The target was a DUF3764 domain-containing protein from Chloroflexota.

Target sequence: MSTIMVINNTVEDYDRWRAIFDSQKDARLEYGIVQKALYQNKAEPNKVIGIFEVEDMARVQAYMKHIEEAGIMDDAGLIDNQATPVNDVS

Starting binder sequence: SEEKTEILVFNLAYDTIMSRFTIRLIDRTIKRMKHEVETGEPGGATLEEYEEAKPVMLAYKKELKKLVPILEKQLAEAEAELARLQQ

Folding the sequences together gives this model.
Amino acid sequence: MSTIMVINNTVEDYDRWRAIFDSQKDARLEYGIVQKALYQNKAEPNKVIGIFEVEDMARVQAYMKHIEEAGIMDDAGLIDNQATPVNDVS
Amino acid sequence: SEEKTEILVFNLAYDTIMSRFTIRLIDRTIKRMKHEVETGEPGGATLEEYEEAKPVMLAYKKELKKLVPILEKQLAEAEAELARLQQ
Repeated sequence: MSTIMVINNTVEDYDRWRAIFDSQKDARLEYGIVQKALYQNKAEPNKVIGIFEVEDMARVQAYMKHIEEAGIMDDAGLIDNQATPVNDVS
Repeated sequence: SEEKTEILVFNLAYDTIMSRFTIRLIDRTIKRMKHEVETGEPGGATLEEYEEAKPVMLAYKKELKKLVPILEKQLAEAEAELARLQQ
């Protein structure tokens, strides 16, 4: 059963982060992570919210290890991240 | 239960990775602020901002350095338990 993850990022520079984020689409798909939505804070352009459907949490863990080992978090200029699994209660 | 252990493994792995990342981020932030003060970068850190922030960031880094090996041990234990439950 899939899970929805809400990701809140604060980044140094949206355009720099976005280029690297977009480059990781195929990698995310390989780990069972599908983008459902991406939002940018109207007042704070370097704050973004992502909604992702994830196949399972073990694969998310493996993806997180991958981006850590590859230095992608540092290269993308990440400042803060919160990752929250959520239920759809609508 | 297996599900509770899976969640624990994910949370410990997440906290471990983010703690190691935050240590690196603190180091880069201190270096960047120092450079901005030294060069007078427009919009960059002022001397007052740097002097106020640096000891707070270093104190936090010190606590994270203590925390990381604890999290790594807990993660290894949780992973071993999960493997046992899934055999």

All structures and outcomes described here came from computational predictions, and no affinity was measured.

Mutation of valine 9 to glutamine, in the binder's first helix, was expected to reduce affinity. Both side chains only grazed target Gln61, but binder Glu79 lost its hydrogen bond to that residue, which may have contributed. The starting design remained the parent.

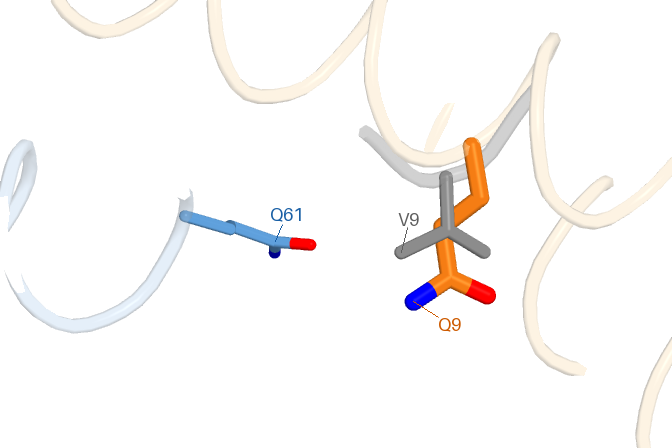
Valine 9 to glutamine beside target Gln61, with the old side chain gray, the new one orange and target residues blue, as in every close-up. Here and below, any dashes link polar atoms that lie close in one sampled model; the text goes by what most predictions agree on, which may be fewer bonds.

Changing leucine 25 to isoleucine was also expected to reduce affinity, and the parent was kept. Leucine rested against target Ile79, whereas isoleucine only brushed Leu78 and Ile79. Branching nearer the backbone probably suited this hydrophobic contact less well.

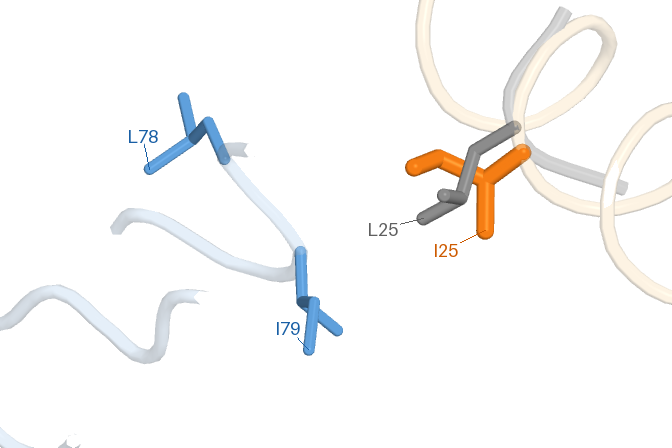
Leucine 25 to isoleucine, with target Leu78 and Ile79.

For methionine 18 to threonine, the expectation was reduced affinity. Methionine reached target Met73 and Asn81, while threonine made no lasting contact, probably because it was too short. Binder Phe10 also lost contact with target Met64. The mutation was discarded.

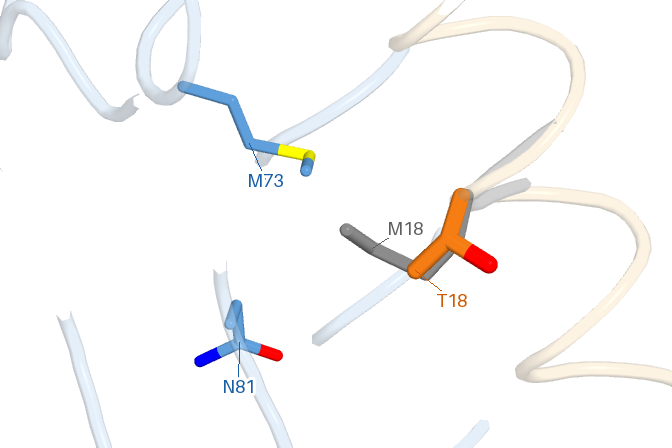
Methionine 18 to threonine, with target Met73 and Asn81.

The isoleucine 17 to lysine mutant was expected to have greatly reduced affinity and was dropped. Isoleucine lay against target Met64, Glu68 and Met73, but with lysine no binding arrangement could be modelled reliably. Placing a charge between the methionines plausibly cost more than pairing with Glu68 could repay.

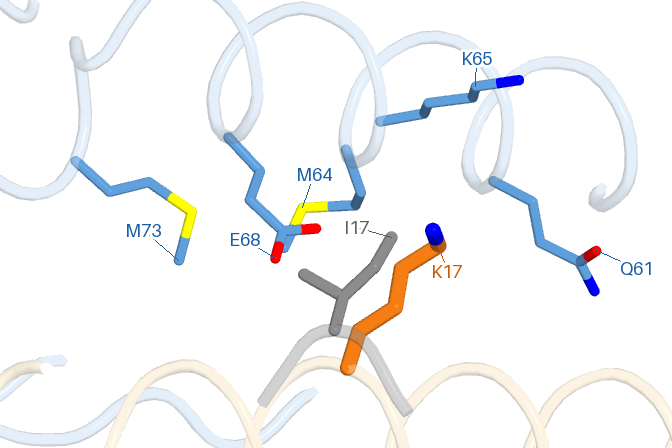
Isoleucine 17 to lysine, with target Gln61, Met64, Lys65, Glu68 and Met73.

In the second helix, leucine 75 to glutamine left predicted affinity about the same. Either residue only skimmed target Gln61. Elsewhere, binder Arg24 replaced Arg20 as the salt-bridge partner of target Glu68, without evident benefit. The parent was retained.

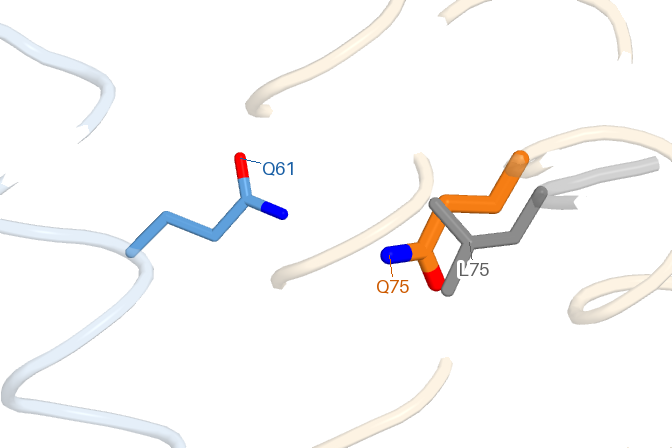
Leucine 75 to glutamine, with target Gln61.

Mutation of tyrosine 14 to methionine was expected to enhance affinity, and this mutant became the parent. Tyrosine contacted target Met64 and Ala83 and formed hydrogen bonds with Asn81 and the Ala83 backbone; methionine kept only the Met64 contact. Binder Ile7, Phe10 and Ile17 newly met target Met57, Ala83 and Lys65, respectively, although some other contacts lapsed. A flexible side chain may have let the helix settle better than the rigid ring had, outweighing the lost hydrogen bonds.

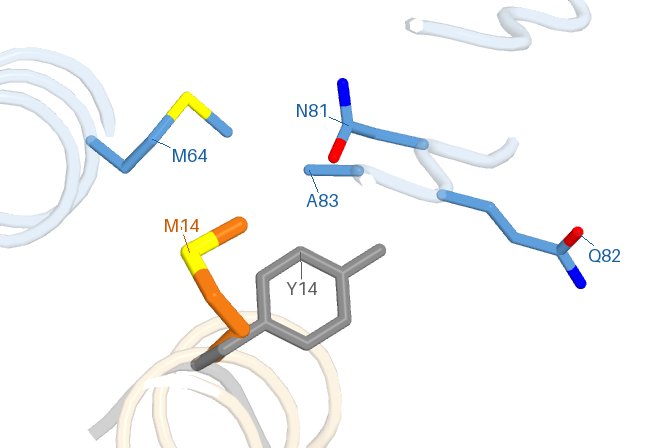
Tyrosine 14 to methionine, with target Met64, Asn81, Gln82 and Ala83.

Reduced affinity was expected for phenylalanine 10 to leucine, which was not adopted. The ring occupied a largely hydrophobic site formed by target Met5, Met57, Val60, Gln61, Ala83 and Pro85. Leucine no longer reached Gln61 or Ala83, suggesting that it underfilled the site.

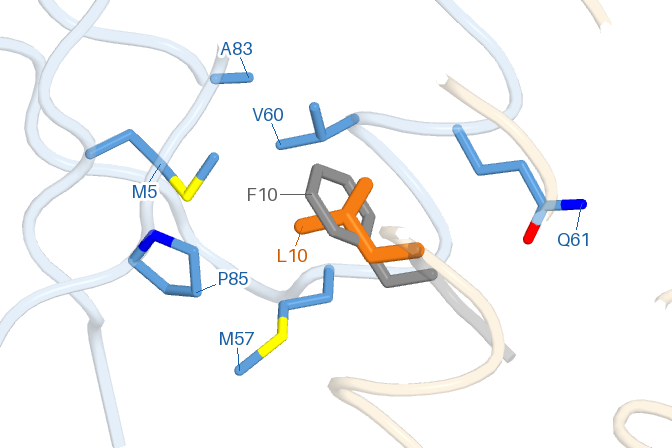
Phenylalanine 10 to leucine, with target Met5, Met57, Val60, Gln61, Ala83 and Pro85.

Isoleucine 7 to valine was expected to have little effect on affinity. Valine preserved the contact with target Met57, so the extra carbon of isoleucine appeared dispensable. The parent stayed as it was.

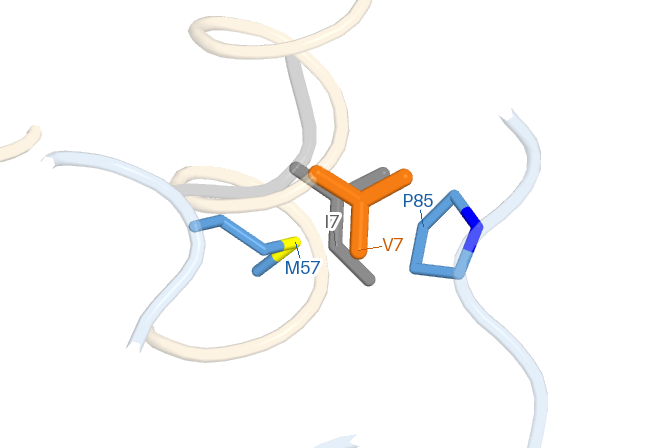
Isoleucine 7 to valine, with target Met57 and Pro85.

Replacing glutamate 79 with methionine made no appreciable difference to predicted affinity and was not carried forward. In this parent, the glutamate was only marginally in contact with target Gln61, so little was lost when methionine failed to engage the target.

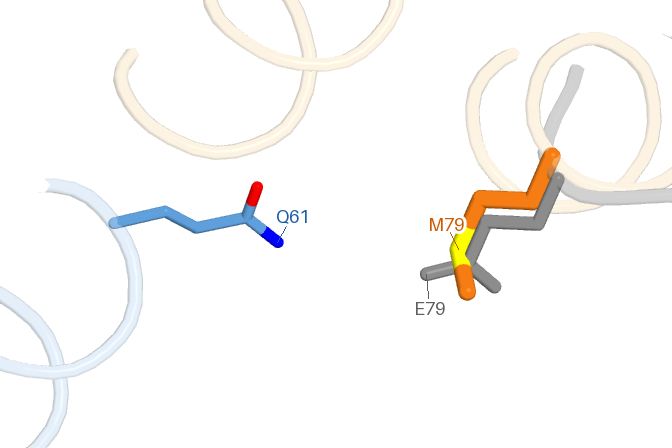
Glutamate 79 to methionine, with target Gln61.

Arginine 24 to phenylalanine was expected to reduce affinity sharply and was rejected. Arginine formed salt bridges with target Glu68 and Asp74 and a hydrogen bond to the Glu68 backbone. Phenylalanine instead leaned on Met73 and Asp74, and the binder adopted a different pose. The charge pairing had probably helped to position the helix.

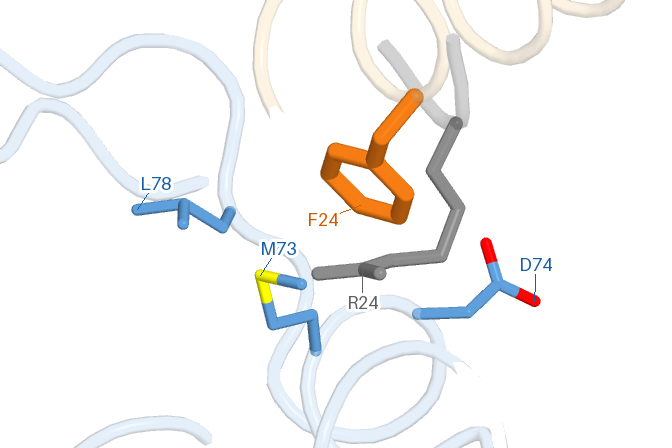
Arginine 24 to phenylalanine, with target Met73, Asp74 and Leu78 and the old binder laid onto the new pose.

With methionine 14 changed to arginine, predicted affinity was essentially unchanged, and methionine was kept. Arginine retained target Met64, added contact with Ala83 and hydrogen-bonded to its backbone, while binder Ile7 lost target Met57. Its tolerance fitted the idea that a long, flexible side chain mattered more here than hydrogen bonding.

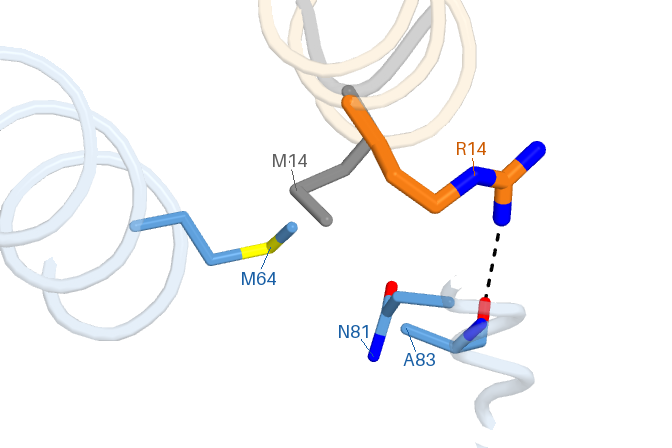
Methionine 14 to arginine, with target Met64, Asn81 and Ala83.

Methionine 18 to lysine was likewise expected to be neutral for affinity and was set aside. Contacts with target Met73, Asp80 and Asn81 gave way to a salt bridge with Asp80, apparently an even trade. Together with the earlier threonine mutant, this suggested that the position needed reach and could use either chemistry.

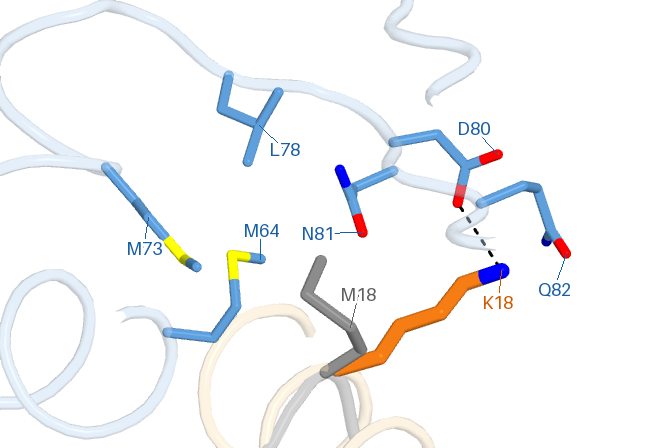
Methionine 18 to lysine, with target Met73, Asp80 and Asn81 among the residues drawn.

Little change in affinity was expected from arginine 28 to histidine, and the parent was retained. The salt bridge to target Asp74 disappeared, and histidine found no stable partner. That bridge therefore seemed less important than the interactions of binder Arg24.

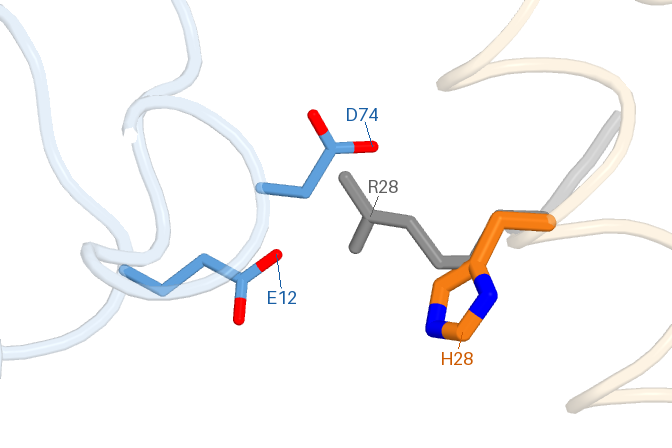
Arginine 28 to histidine, with target Glu12 and Asp74.

The alanine 13 to threonine mutant matched the parent in predicted affinity and did not replace it. Both residues sat against target Gln61, suggesting room for a slightly larger side chain but no reward for one.

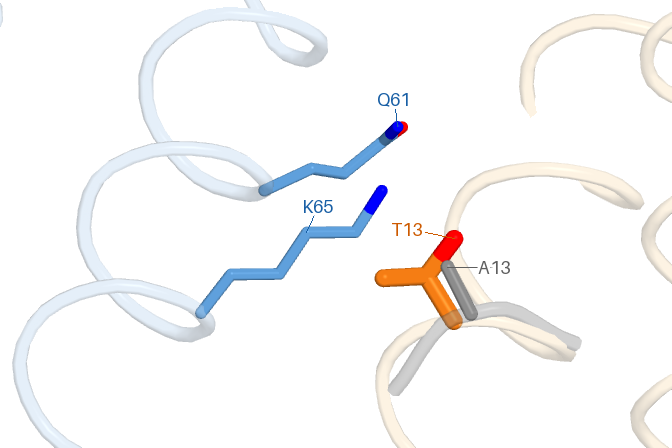
Alanine 13 to threonine, with target Gln61 and Lys65.

Mutation of phenylalanine 10 to proline was expected to reduce affinity severely and was discarded. No dependable model of the complex emerged. Proline removed the ring from the site around target Met5, Met57 and Val60 and, lacking a backbone amide hydrogen, probably also disrupted the helix.

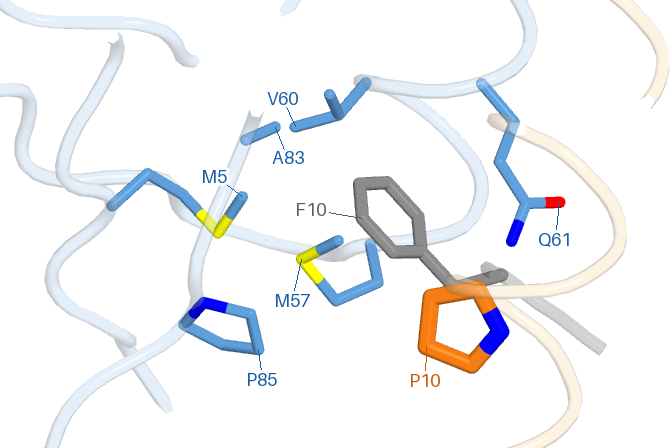
Phenylalanine 10 to proline, with target Met5, Met57, Val60, Gln61, Ala83 and Pro85.

Phenylalanine 21 to histidine was expected to enhance affinity and gave the new parent. Phenylalanine contacted target Met73, Asp74 and Leu78. Histidine kept Met73 and Asp74 and hydrogen-bonded to the backbone of Leu78, a loop residue, so a polar ring plausibly suited this mixed surface better. The predicted gain came even though binder Arg28 lost its bridge to target Asp74 and approached the similarly charged target Arg16.

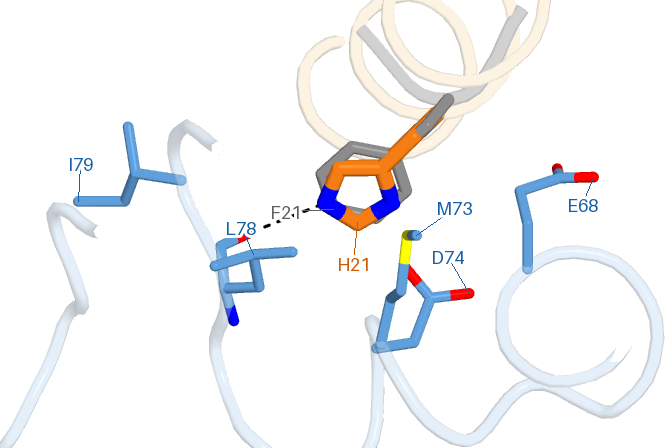
Phenylalanine 21 to histidine, with target Glu68, Met73, Asp74, Leu78 and Ile79.

For asparagine 11 to tyrosine, affinity was expected to stay about level, and asparagine was kept. Tyrosine reached target Pro85, whereas asparagine had no persistent contact. Binder Phe10 also gained target Pro85 but lost Gln61, so the added contacts brought no evident net benefit.

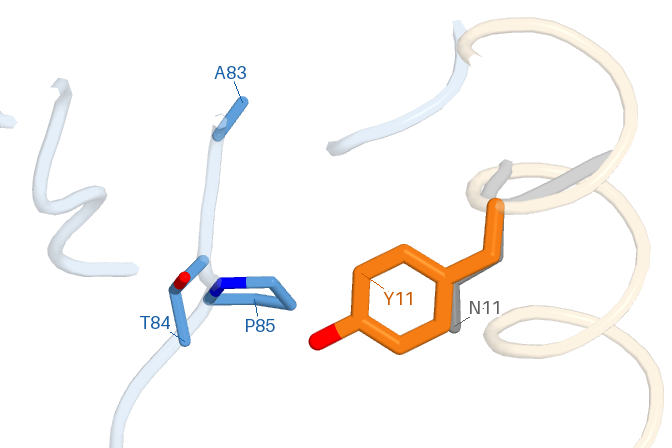
Asparagine 11 to tyrosine, with target Ala83, Thr84 and Pro85.

Alanine 80 to lysine had no notable effect on predicted affinity and was not retained. Neither residue at this second-helix position engaged the target, so the added charge had no partner there.

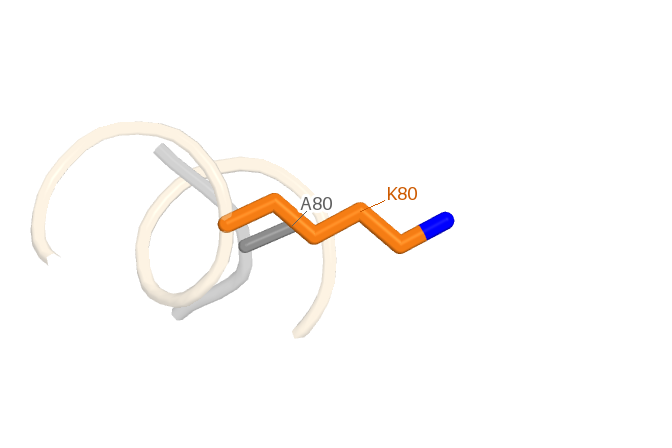
Alanine 80 to lysine, with no target residue near enough to be drawn.

Glutamine 74 to glutamate, in the same helix, was also expected to leave affinity largely unaltered. Neither side chain held a contact with the target, and binder Phe10 lost target Gln61 without apparent cost. The parent was kept.

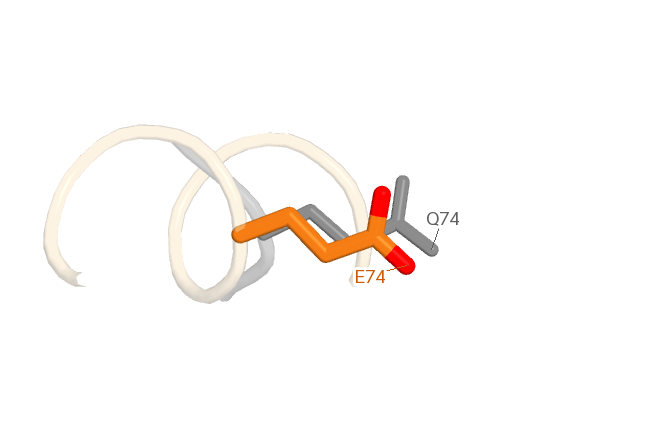
Glutamine 74 to glutamate, with no target residue within drawing range.

The best design overall carried tyrosine 14 to methionine and phenylalanine 21 to histidine. It was expected to have greatly enhanced affinity relative to the start, and its interface was predicted with confidence.

Final binder sequence: SEEKTEILVFNLAMDTIMSRHTIRLIDRTIKRMKHEVETGEPGGATLEEYEEAKPVMLAYKKELKKLVPILEKQLAEAEAELARLQQ

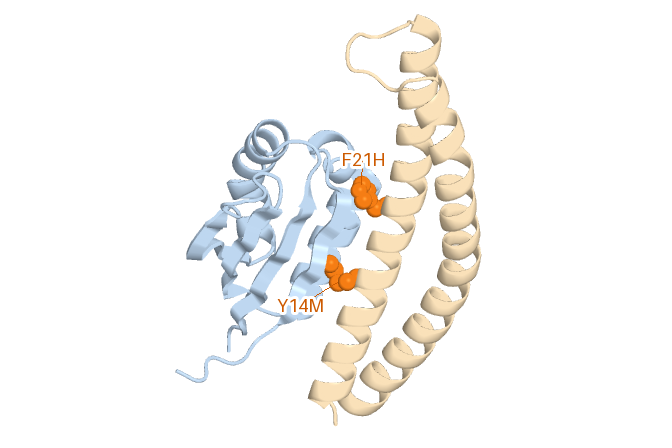
The final complex, with the target pale blue, the binder pale orange and the side chains that differ from the start as orange spheres.

The predictions favored a binder whose first helix carried the interface, with a large aromatic residue at position 10 filling the site around target Met5, Met57, Val60 and Ala83, and a hydrophobic residue at 17 against target Met64. Long, flexible side chains suited position 14 (methionine or arginine, beside target Met64) and position 18 (methionine or lysine, near target Asp80). Further along, the preferences were histidine at 21 for the target Leu78 backbone, arginine at 24 for the acidic Glu68 and Asp74, and leucine at 25 for target Ile79.

The predictions disfavored leucine and especially proline at binder position 10, lysine at 17 and phenylalanine at 24, as well as glutamine at 9, tyrosine at 14, threonine at 18 and isoleucine at 25. The mutations tested at 7, 11, 13 and 28 and in the second helix made little difference. Overall, shape and reach appeared to matter most, with polar interactions valuable at specific positions such as 21 and 24.